# Mutating a nanobody against an ArnR1-like winged helix domain

A tryptophan, with its broad two-ring side chain, sits between a pair of glutamates on one helix of our target, an archaeal ArnR1-like winged helix-turn-helix domain-containing protein. We follow a nanobody designed against this surface. Every structure and outcome here is computed, and none comes from a binding experiment.

Target sequence: MSGRRTPYEIYWEILVFCKTPRSFTGIINRCDLNSKTGQEYLEFLVTRGYLLKVLAGEKTTYAATERAPEYIALFSRLYQNLFETVPGFRL

Starting nanobody: EVQLVESGGGLVRAGGSLRLSCAASLRTSEFEYYSIGWFRQDPGKEREFVAAIIPAVDIISYPDSVKGRFTISKDNARNAVYLQMNNLKPEDTAVYYCAVSKRLIPRDGRYDYWGQGTQVTVSS

The predicted pose of the binder on its target:
Amino acid sequence: MSGRRTPYEIYWEILVFCKTPRSFTGIINRCDLNSKTGQEYLEFLVTRGYLLKVLAGEKTTYAATERAPEYIALFSRLYQNLFETVPGFRL
Amino acid sequence: EVQLVESGGGLVRAGGSLRLSCAASLRTSEFEYYSIGWFRQDPGKEREFVAAIIPAVDIISYPDSVKGRFTISKDNARNAVYLQMNNLKPEDTAVYYCAVSKRLIPRDGRYDYWGQGTQVTVSS
Repeated sequence: MSGRRTPYEIYWEILVFCKTPRSFTGIINRCDLNSKTGQEYLEFLVTRGYLLKVLAGEKTTYAATERAPEYIALFSRLYQNLFETVPGFRL
Repeated sequence: EVQLVESGGGLVRAGGSLRLSCAASLRTSEFEYYSIGWFRQDPGKEREFVAAIIPAVDIISYPDSVKGRFTISKDNARNAVYLQMNNLKPEDTAVYYCAVSKRLIPRDGRYDYWGQGTQVTVSS
């Protein structure tokens, strides 16, 4: 458990960061992902309707959709309920 | 590189209050996506978690030892975090440190950047 994120935490980190539009490189650096893994997570979230891939000329950004706030709130509540007195120190 | 500056420490009688401040040298647009914590340490002892906040989602955590007495808050415009300490006890005497984690959830309690600390002394 210690040291590894579940996919659900990674989705949460991506969606929180993408509340404003972000580049691929910005997302993988912020979420500590390699390019291969980052592409897989972003493609999944786009396919499931949580992210929107926006092409503006040669620039590609990703932004959280109207579906993202519910996911963010559910994960945030779960995390807070599990770790309300010790933020990650017991993992 | 992030630089952190704590302030607000001092000497206070038991039952009193202090407010600590932590200012971070982060771009305003990045501050809310970090996890910020307060820690304290007595000489020769292990560092103790005191409070944490994840500003982007307003998740706040306290250990039982300070819950109900200490309150962490944020000021995103100033890249600052505050620790309001009420009903202080001699046991709260320590050097208080502000710390920042690049991750929203700091793994194994590891924070990446630390301030130099501010002394809090609570007399009987």

Numbering runs sequentially along each chain, without an antibody scheme. The nanobody's CDR3 loop lays Leu104 and Ile105 against that tryptophan, target Trp12. In CDR2, Ile59 reaches target Ser76, Tyr79 and Gln80, while CDR1 meets target Val16, Phe17 and Arg30 through Tyr33.

Each candidate carries nanobody mutations and is compared with the template, the best design so far. Because mutations arrive together, their individual roles are inferences.

## I59H, P106V, Y111A

What does a CDR2 histidine do alongside two CDR3 changes?

Prediction: computed binding goes down. The pose shifts, and His59 touches target Val86 in place of Trp12, Ser76, Tyr79 and Gln80. Val106 gains a backbone hydrogen bond with target Gly88, but Ala111 adds little. The polar ring may suit the helical surface less well than isoleucine.

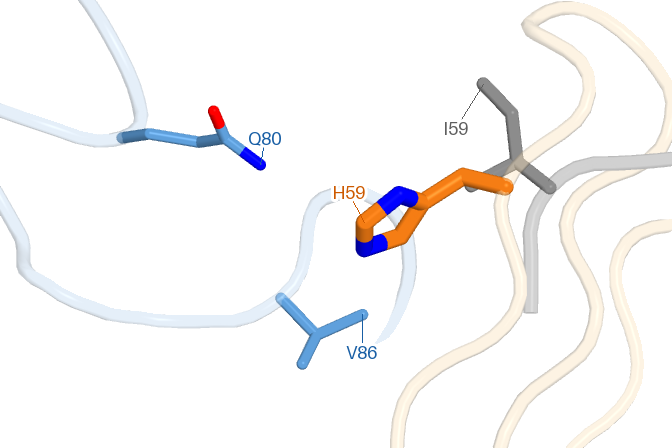
I59H near target Gln80 and Val86, with the old binder overlaid on the new pose (old side chain gray, new orange, target blue). These views use one predicted model apiece and draw its polar contacts as dashes; only those that persist from model to model count as bonds in the text.

## S61W, K102R, R103Y

How do two new aromatics and a lysine-to-arginine swap fare?

Prediction: the combination is beneficial and becomes the template. Ser61 only grazed the target, whereas Trp61 spreads across Tyr79 and the Glu84–Val86 loop and hydrogen-bonds to the Phe83 backbone, plausibly burying more surface. Arg102 forms a backbone hydrogen bond to target Arg30. Tyr103 rests on target Arg30 and Asp32, giving up a salt bridge but relieving a like-charge encounter with Arg5.

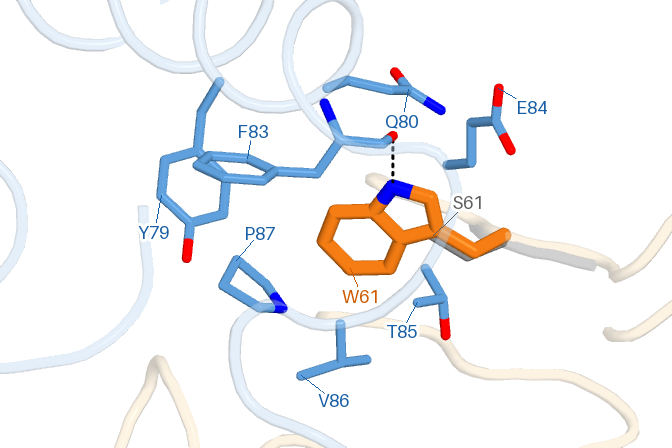
S61W beside target Tyr79, Gln80 and Phe83 through Pro87.

## P106F, R107N, G109D

Can CDR3 exchange its proline, an arginine and a glycine?

Prediction: these mutations are strongly deleterious. No reliable pose emerges, so only the old contacts offer clues. Pro106 touched target Val86, and Arg107 paired with target Glu13 and Asp32, salt bridges that asparagine cannot make. Asp109 adds negative charge and restricts a flexible position.

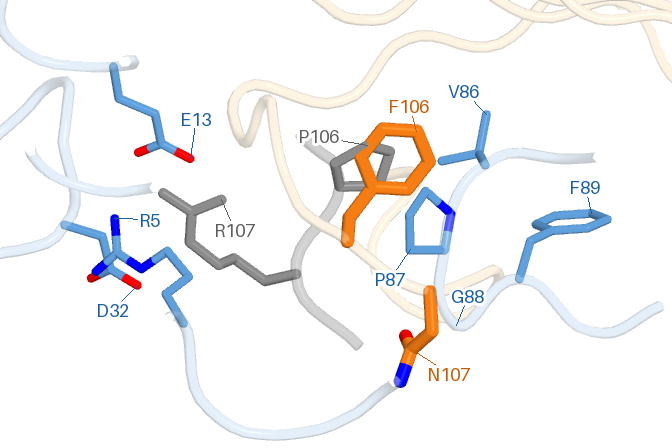
R107N and P106F overlaid on the earlier pose, near target Arg5, Glu13, Asp32 and Phe89.

## A52M, P106F, D108Y

What about larger side chains in CDR2 and CDR3?

Prediction: the candidate ranks lower. Phe106 moves from target Val86 to Phe89, Tyr108 hydrogen-bonds to target Arg5, and Met52 finds no lasting partner. The nanobody's Arg107 trades its bridge to target Asp32 for one to Glu9, so the added bulk may mainly rearrange the loop.

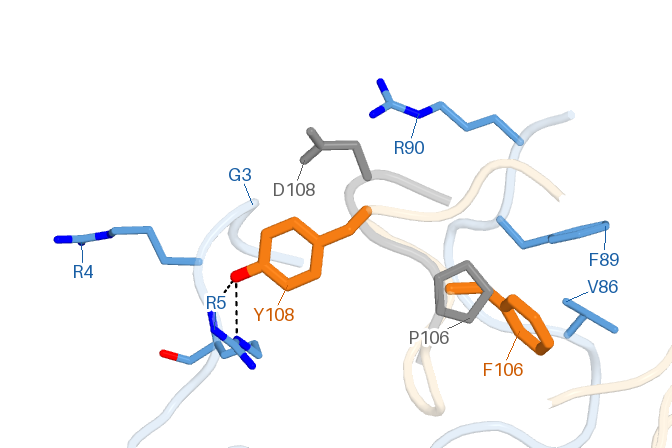
D108Y and P106F with target Arg5, Val86 and Phe89.

## Y34M, V57M, P106A

How does the nanobody take two methionines and an alanine?

Prediction: computed binding falls sharply. In the template, Tyr34, Val57 and Pro106 touch target Arg30, Val16 and Val86, respectively. Flexible chains and a small alanine may fit these spots poorly, but the new pose is too uncertain to tell.

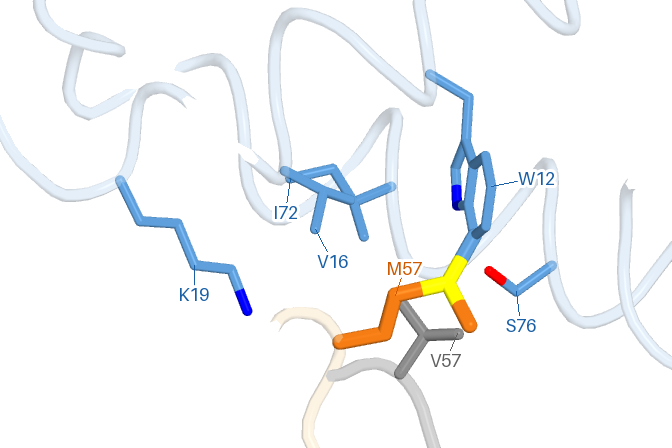
V57M near target Trp12, Val16 and Ile72.

## P55V, I59V, Y111F

What follows from two CDR2 valines and one less hydroxyl in CDR3?

Prediction: this set is helpful, and it is carried forward. Phe111 adds target Val86 to its Phe89 contact, a natural setting for a nonpolar ring. Val59 leaves target Trp12 but keeps Ser76 and Gln80, while position 55 stays off the interface. The nanobody's Trp61 also settles against target Gln80.

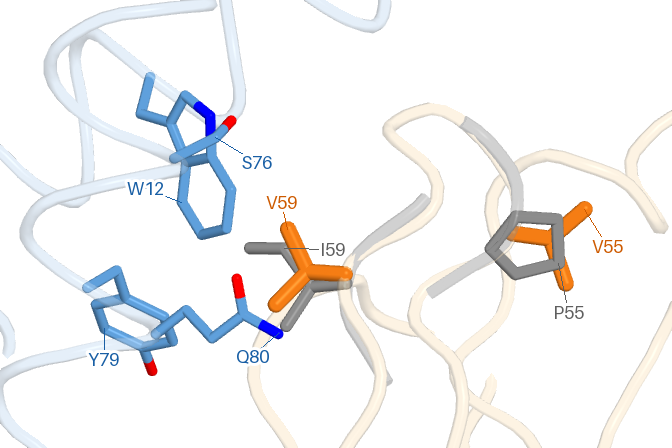
I59V and P55V, with target Trp12, Ser76, Tyr79 and Gln80.

## I54A, I60G, I105L

Are three isoleucines replaceable?

Prediction: replacing them is harmful. Ala54 no longer reaches target Trp12, probably because it is too short. Leu105 keeps target Trp12 and Tyr79 but loses Glu9 and Glu13, including a backbone hydrogen bond to the latter. Gly60 preserves the bond to target Gln80, which needs only main chain.

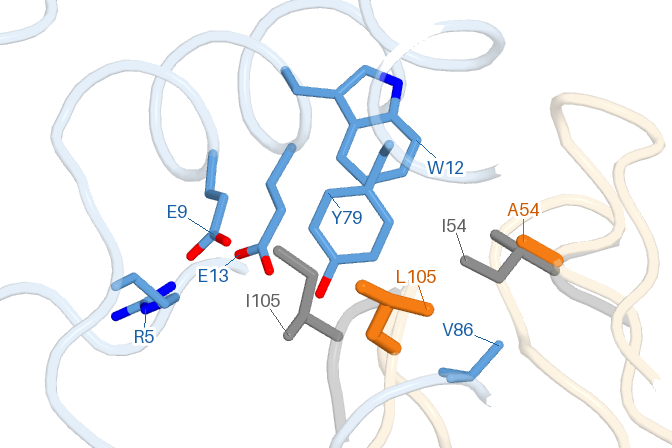
I105L and I54A around target Glu9, Trp12, Glu13 and Tyr79.

## V59L, R102W, D108V

Does a more hydrophobic trio change the ranking?

Prediction: it ranks below the template. Leu59 adds target Trp12, Trp102 leans on Arg30, and Val108 meets Gly88. Those gains do not explain the result. The cost may lie elsewhere, as nanobody Tyr33 and Ile105 lose hydrogen bonds to target Arg22 and Glu13.

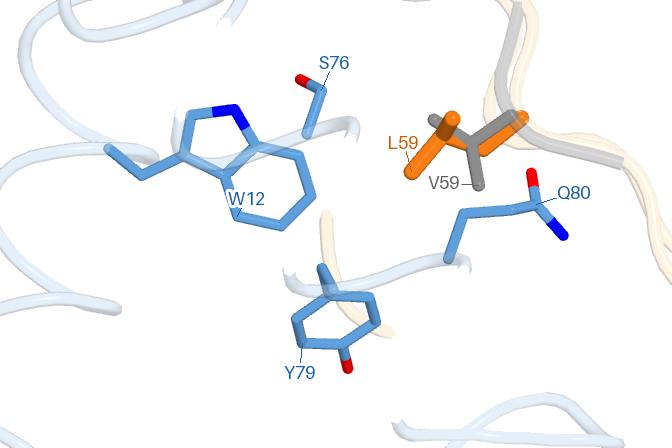
V59L beside target Trp12, Ser76, Tyr79 and Gln80.

## L104W, D108W, F111P

What happens with two tryptophans and a proline in CDR3?

Prediction: the effect is deleterious. Trp104 adds target Trp12 to its Glu13 and Val16 contacts, but Trp108 has no stable partner and Pro111 lets go of Val86. Nanobody Ile105 loses its backbone bond to target Glu13, perhaps because the loop adjusts to a bulkier neighbor.

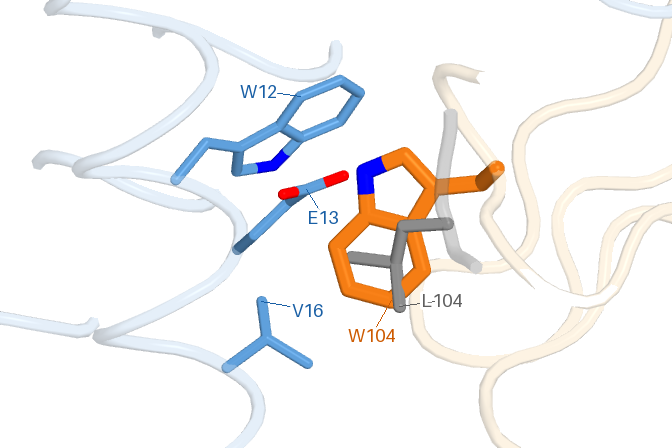
L104W against target Trp12, Glu13 and Val16.

## L104I, I105A, F111L

How does CDR3 respond to a different set of aliphatic side chains?

Prediction: the changes are neutral, and the template stays. Ala105 sheds target Glu9, Trp12 and Tyr79 but keeps its backbone bond to Glu13, while Leu111 disengages. Compensation may come from Ile104 picking up target Trp12 and nanobody Ile54 reaching Tyr79.

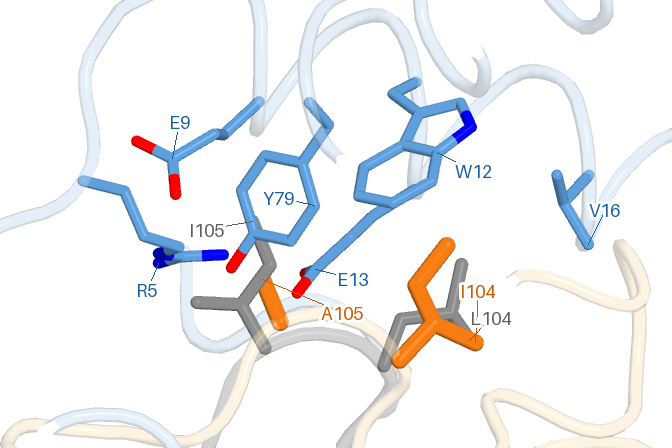
I105A and L104I with target Glu9, Trp12, Glu13, Val16 and Tyr79.

## Y33V, Y103F, P106Y

What if two tyrosines go and another appears?

Prediction: the candidate ranks far lower. Val33 loses target Val16 and the hydrogen bond to Arg22. Phe103 leaves target Asp32 and only brushes Arg30, while Tyr106 switches from Val86 to Phe89. The two missing hydroxyls may have suited this charged patch.

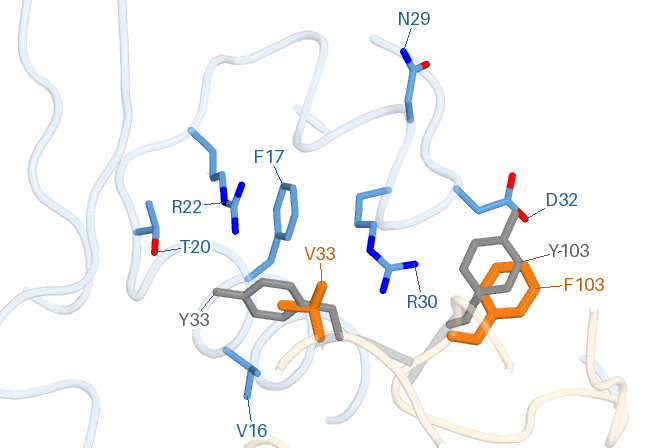
Y33V and Y103F near target Val16, Phe17, Arg22, Arg30 and Asp32.

## W61S, Y103R, F111Y

What does restoring three starting residues do?

Prediction: computed binding drops. Ser61 retains the hydrogen bond to the target's Phe83 backbone but none of the tryptophan's broad packing. Arg103 regains both the bridge to target Asp32 and the like-charge encounter with Arg5, and Tyr111 disengages. The template's residues appear to matter as a group.

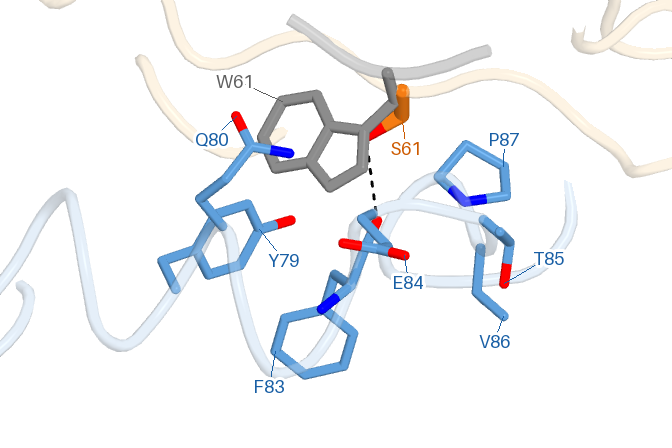
W61S beside target Tyr79, Gln80 and Phe83 through Pro87.

## I105Q, D108S, G109V

Can CDR3 accommodate glutamine, serine and valine?

Prediction: together they are very harmful. Gln105 keeps only its packing against target Glu13, and Ser108 makes no lasting contact. Val109 loses glycine's backbone hydrogen bonds with target Gly88 and Arg90, possibly because a branched residue cannot adopt the same conformation.

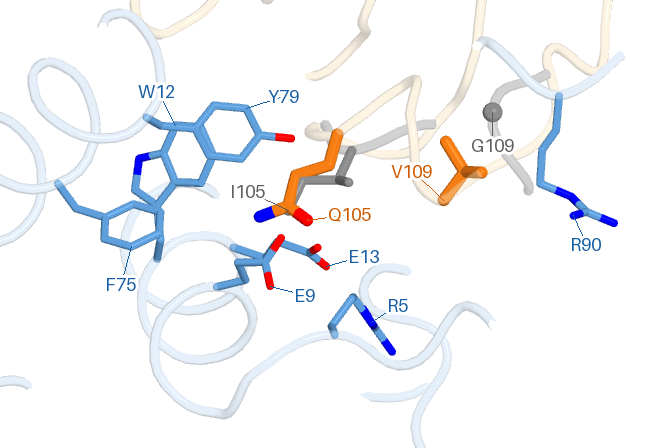
I105Q and G109V with target Trp12, Glu13, Tyr79 and Arg90.

## A56L, P106Q, D108S

How does a CDR2 leucine combine with two polar CDR3 residues?

Prediction: computed binding plunges. The model finds no dependable pose, leaving the cause open. Ala56 had a backbone hydrogen bond to target Lys19, which leucine might disturb, and glutamine puts a polar group where Pro106 met nonpolar target Val86.

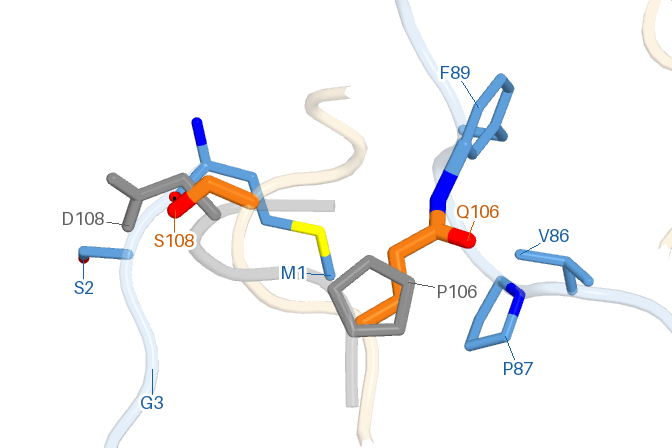
D108S and P106Q near target Ser2, Gly3, Val86 and Phe89.

## E30R, Y33V, Y34H

What comes of rewriting CDR1, including a charge reversal?

Prediction: a steep fall in rank. Nanobody Glu30 had a salt bridge with target Arg30, which an arginine cannot form. Val33 abandons the tyrosine's contacts with target Val16, Phe17, Arg22 and Arg30. His34 takes over Phe17 and Arg30, apparently without making up the difference.

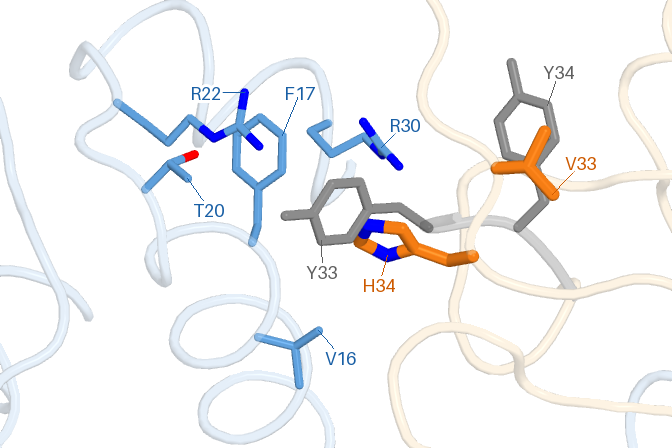
Y33V and Y34H with target Val16, Phe17, Arg22 and Arg30.

## V59N, I105M, R107Y

Do asparagine, methionine and tyrosine suit these CDR2 and CDR3 positions?

Prediction: the trio is deleterious. Asn59 adds a hydrogen bond to the target's Ser76 backbone, and Met105 preserves most of isoleucine's contacts. Tyr107 lies along target Gly3 through Arg5 and forfeits the salt bridges to Glu13 and Asp32, the likeliest cost.

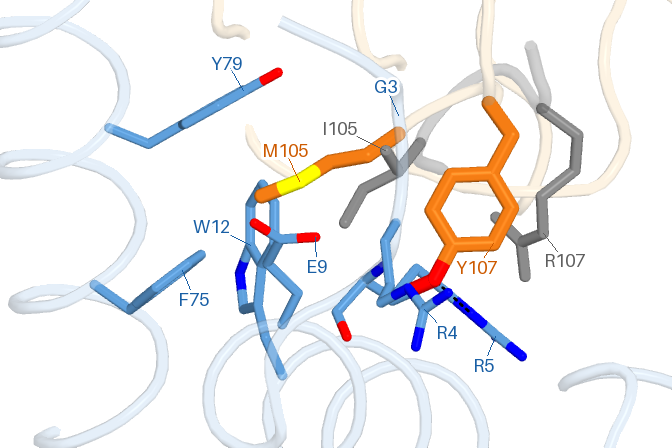
I105M and R107Y near target Gly3 through Arg5, Glu9, Trp12 and Tyr79.

## R102W, L104K, D108N

What happens when CDR3's charges are redistributed?

Prediction: computed binding goes down a long way. Trp102 loses the backbone bond to target Arg30, and Asn108 merely skims Arg90. Lys104 still lies against target Glu13 and Val16 but forms no salt bridge, so its charge may be partly buried without a partner.

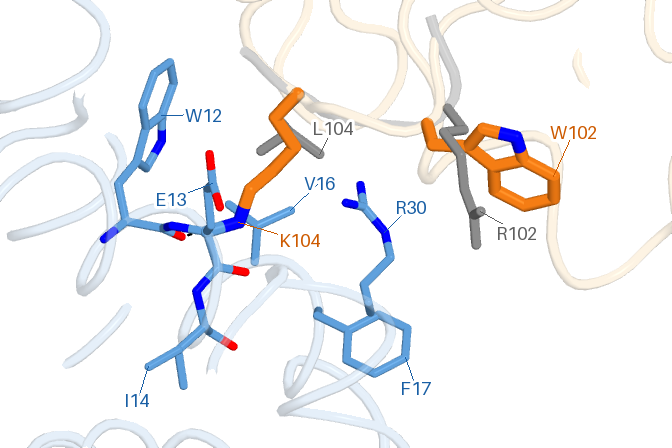
L104K and R102W with target Trp12, Glu13, Val16, Phe17 and Arg30.

## E30D, I36M, P106L

How do two conservative CDR1 changes fare with a CDR3 leucine?

Prediction: the candidate ranks higher and becomes the template. Leu106 extends proline's contact with target Val86 to Gly88 and Phe89. Unlike proline it has a backbone NH, and it forms a main-chain hydrogen bond with target Pro87. This plausibly outweighs Asp30 losing the bridge to target Arg30; Met36 stays off the interface.

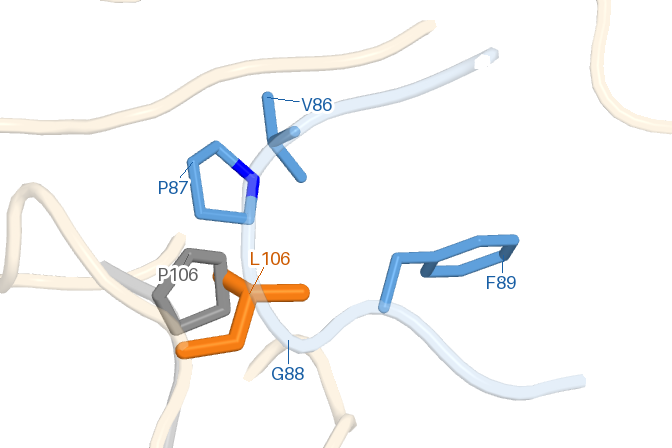
P106L against target Val86, Pro87, Gly88 and Phe89.

## I54Y, V57T, R102K

What do two CDR2 hydroxyls and a return to lysine bring?

Prediction: they are strongly harmful. Tyr54 keeps target Trp12 but trades Pro87 for Val86, Thr57 touches Trp12, and Lys102 retains the backbone bond to Arg30. Nanobody Trp61 loses a hydrogen bond to the target's Gln80 backbone. These modest shifts do not readily explain so large a drop.

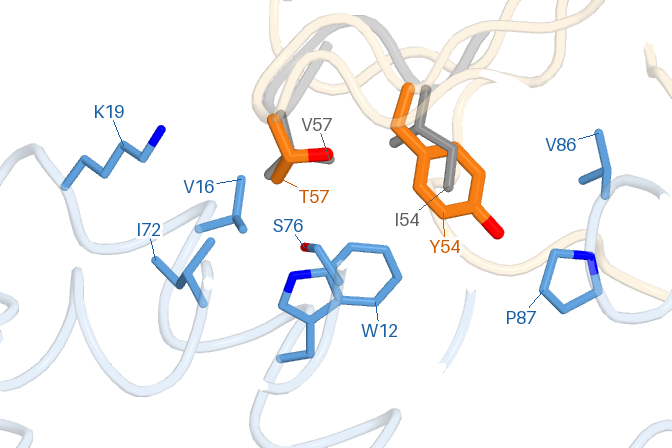
I54Y and V57T around target Trp12, Val16, Val86 and Pro87.

## The resulting design

The best design carries E30D, I36M, P55V, I59V, S61W, K102R, R103Y, P106L and Y111F. It ranks far above the start, with a confidently predicted interface.

Final nanobody: EVQLVESGGGLVRAGGSLRLSCAASLRTSDFEYYSMGWFRQDPGKEREFVAAIIVAVDVIWYPDSVKGRFTISKDNARNAVYLQMNNLKPEDTAVYYCAVSRYLILRDGRFDYWGQGTQVTVSS

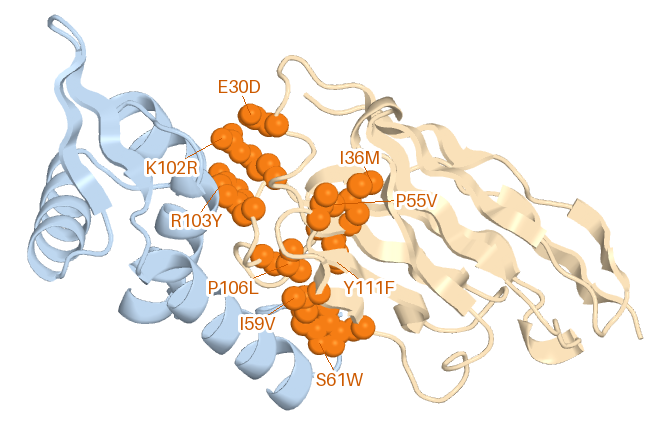
The final complex, with the target pale blue, the binder pale orange and side chains that differ from the start as orange spheres.

## What this target wants

The predictions favor nonpolar side chains around target Trp12, supplied by nanobody Ile54, Leu104 and Ile105, with some freedom in how they share the surface. Along the target's Tyr79–Phe89 stretch, they favor a broad tryptophan at nanobody position 61, a small valine at 59 and leucine at 106, with Phe111 a more replaceable contributor. Gly109 lets the nanobody's backbone pair with the target's tail.

On the charged side, the models prefer nanobody Tyr33 against target Phe17, Arg22 and Arg30, Tyr103 over Arg30 and Asp32, and Arg107 bridging Glu13 and Asp32.

They disfavor combinations that shrink Tyr33 or Trp61, neutralize Arg107, replace Gly109, charge position 104 or put an aromatic ring at 106. Extra contacts alone are a poor guide, since several bulkier candidates add them and still rank lower. Each of these preferences comes from grouped mutations and awaits experimental testing.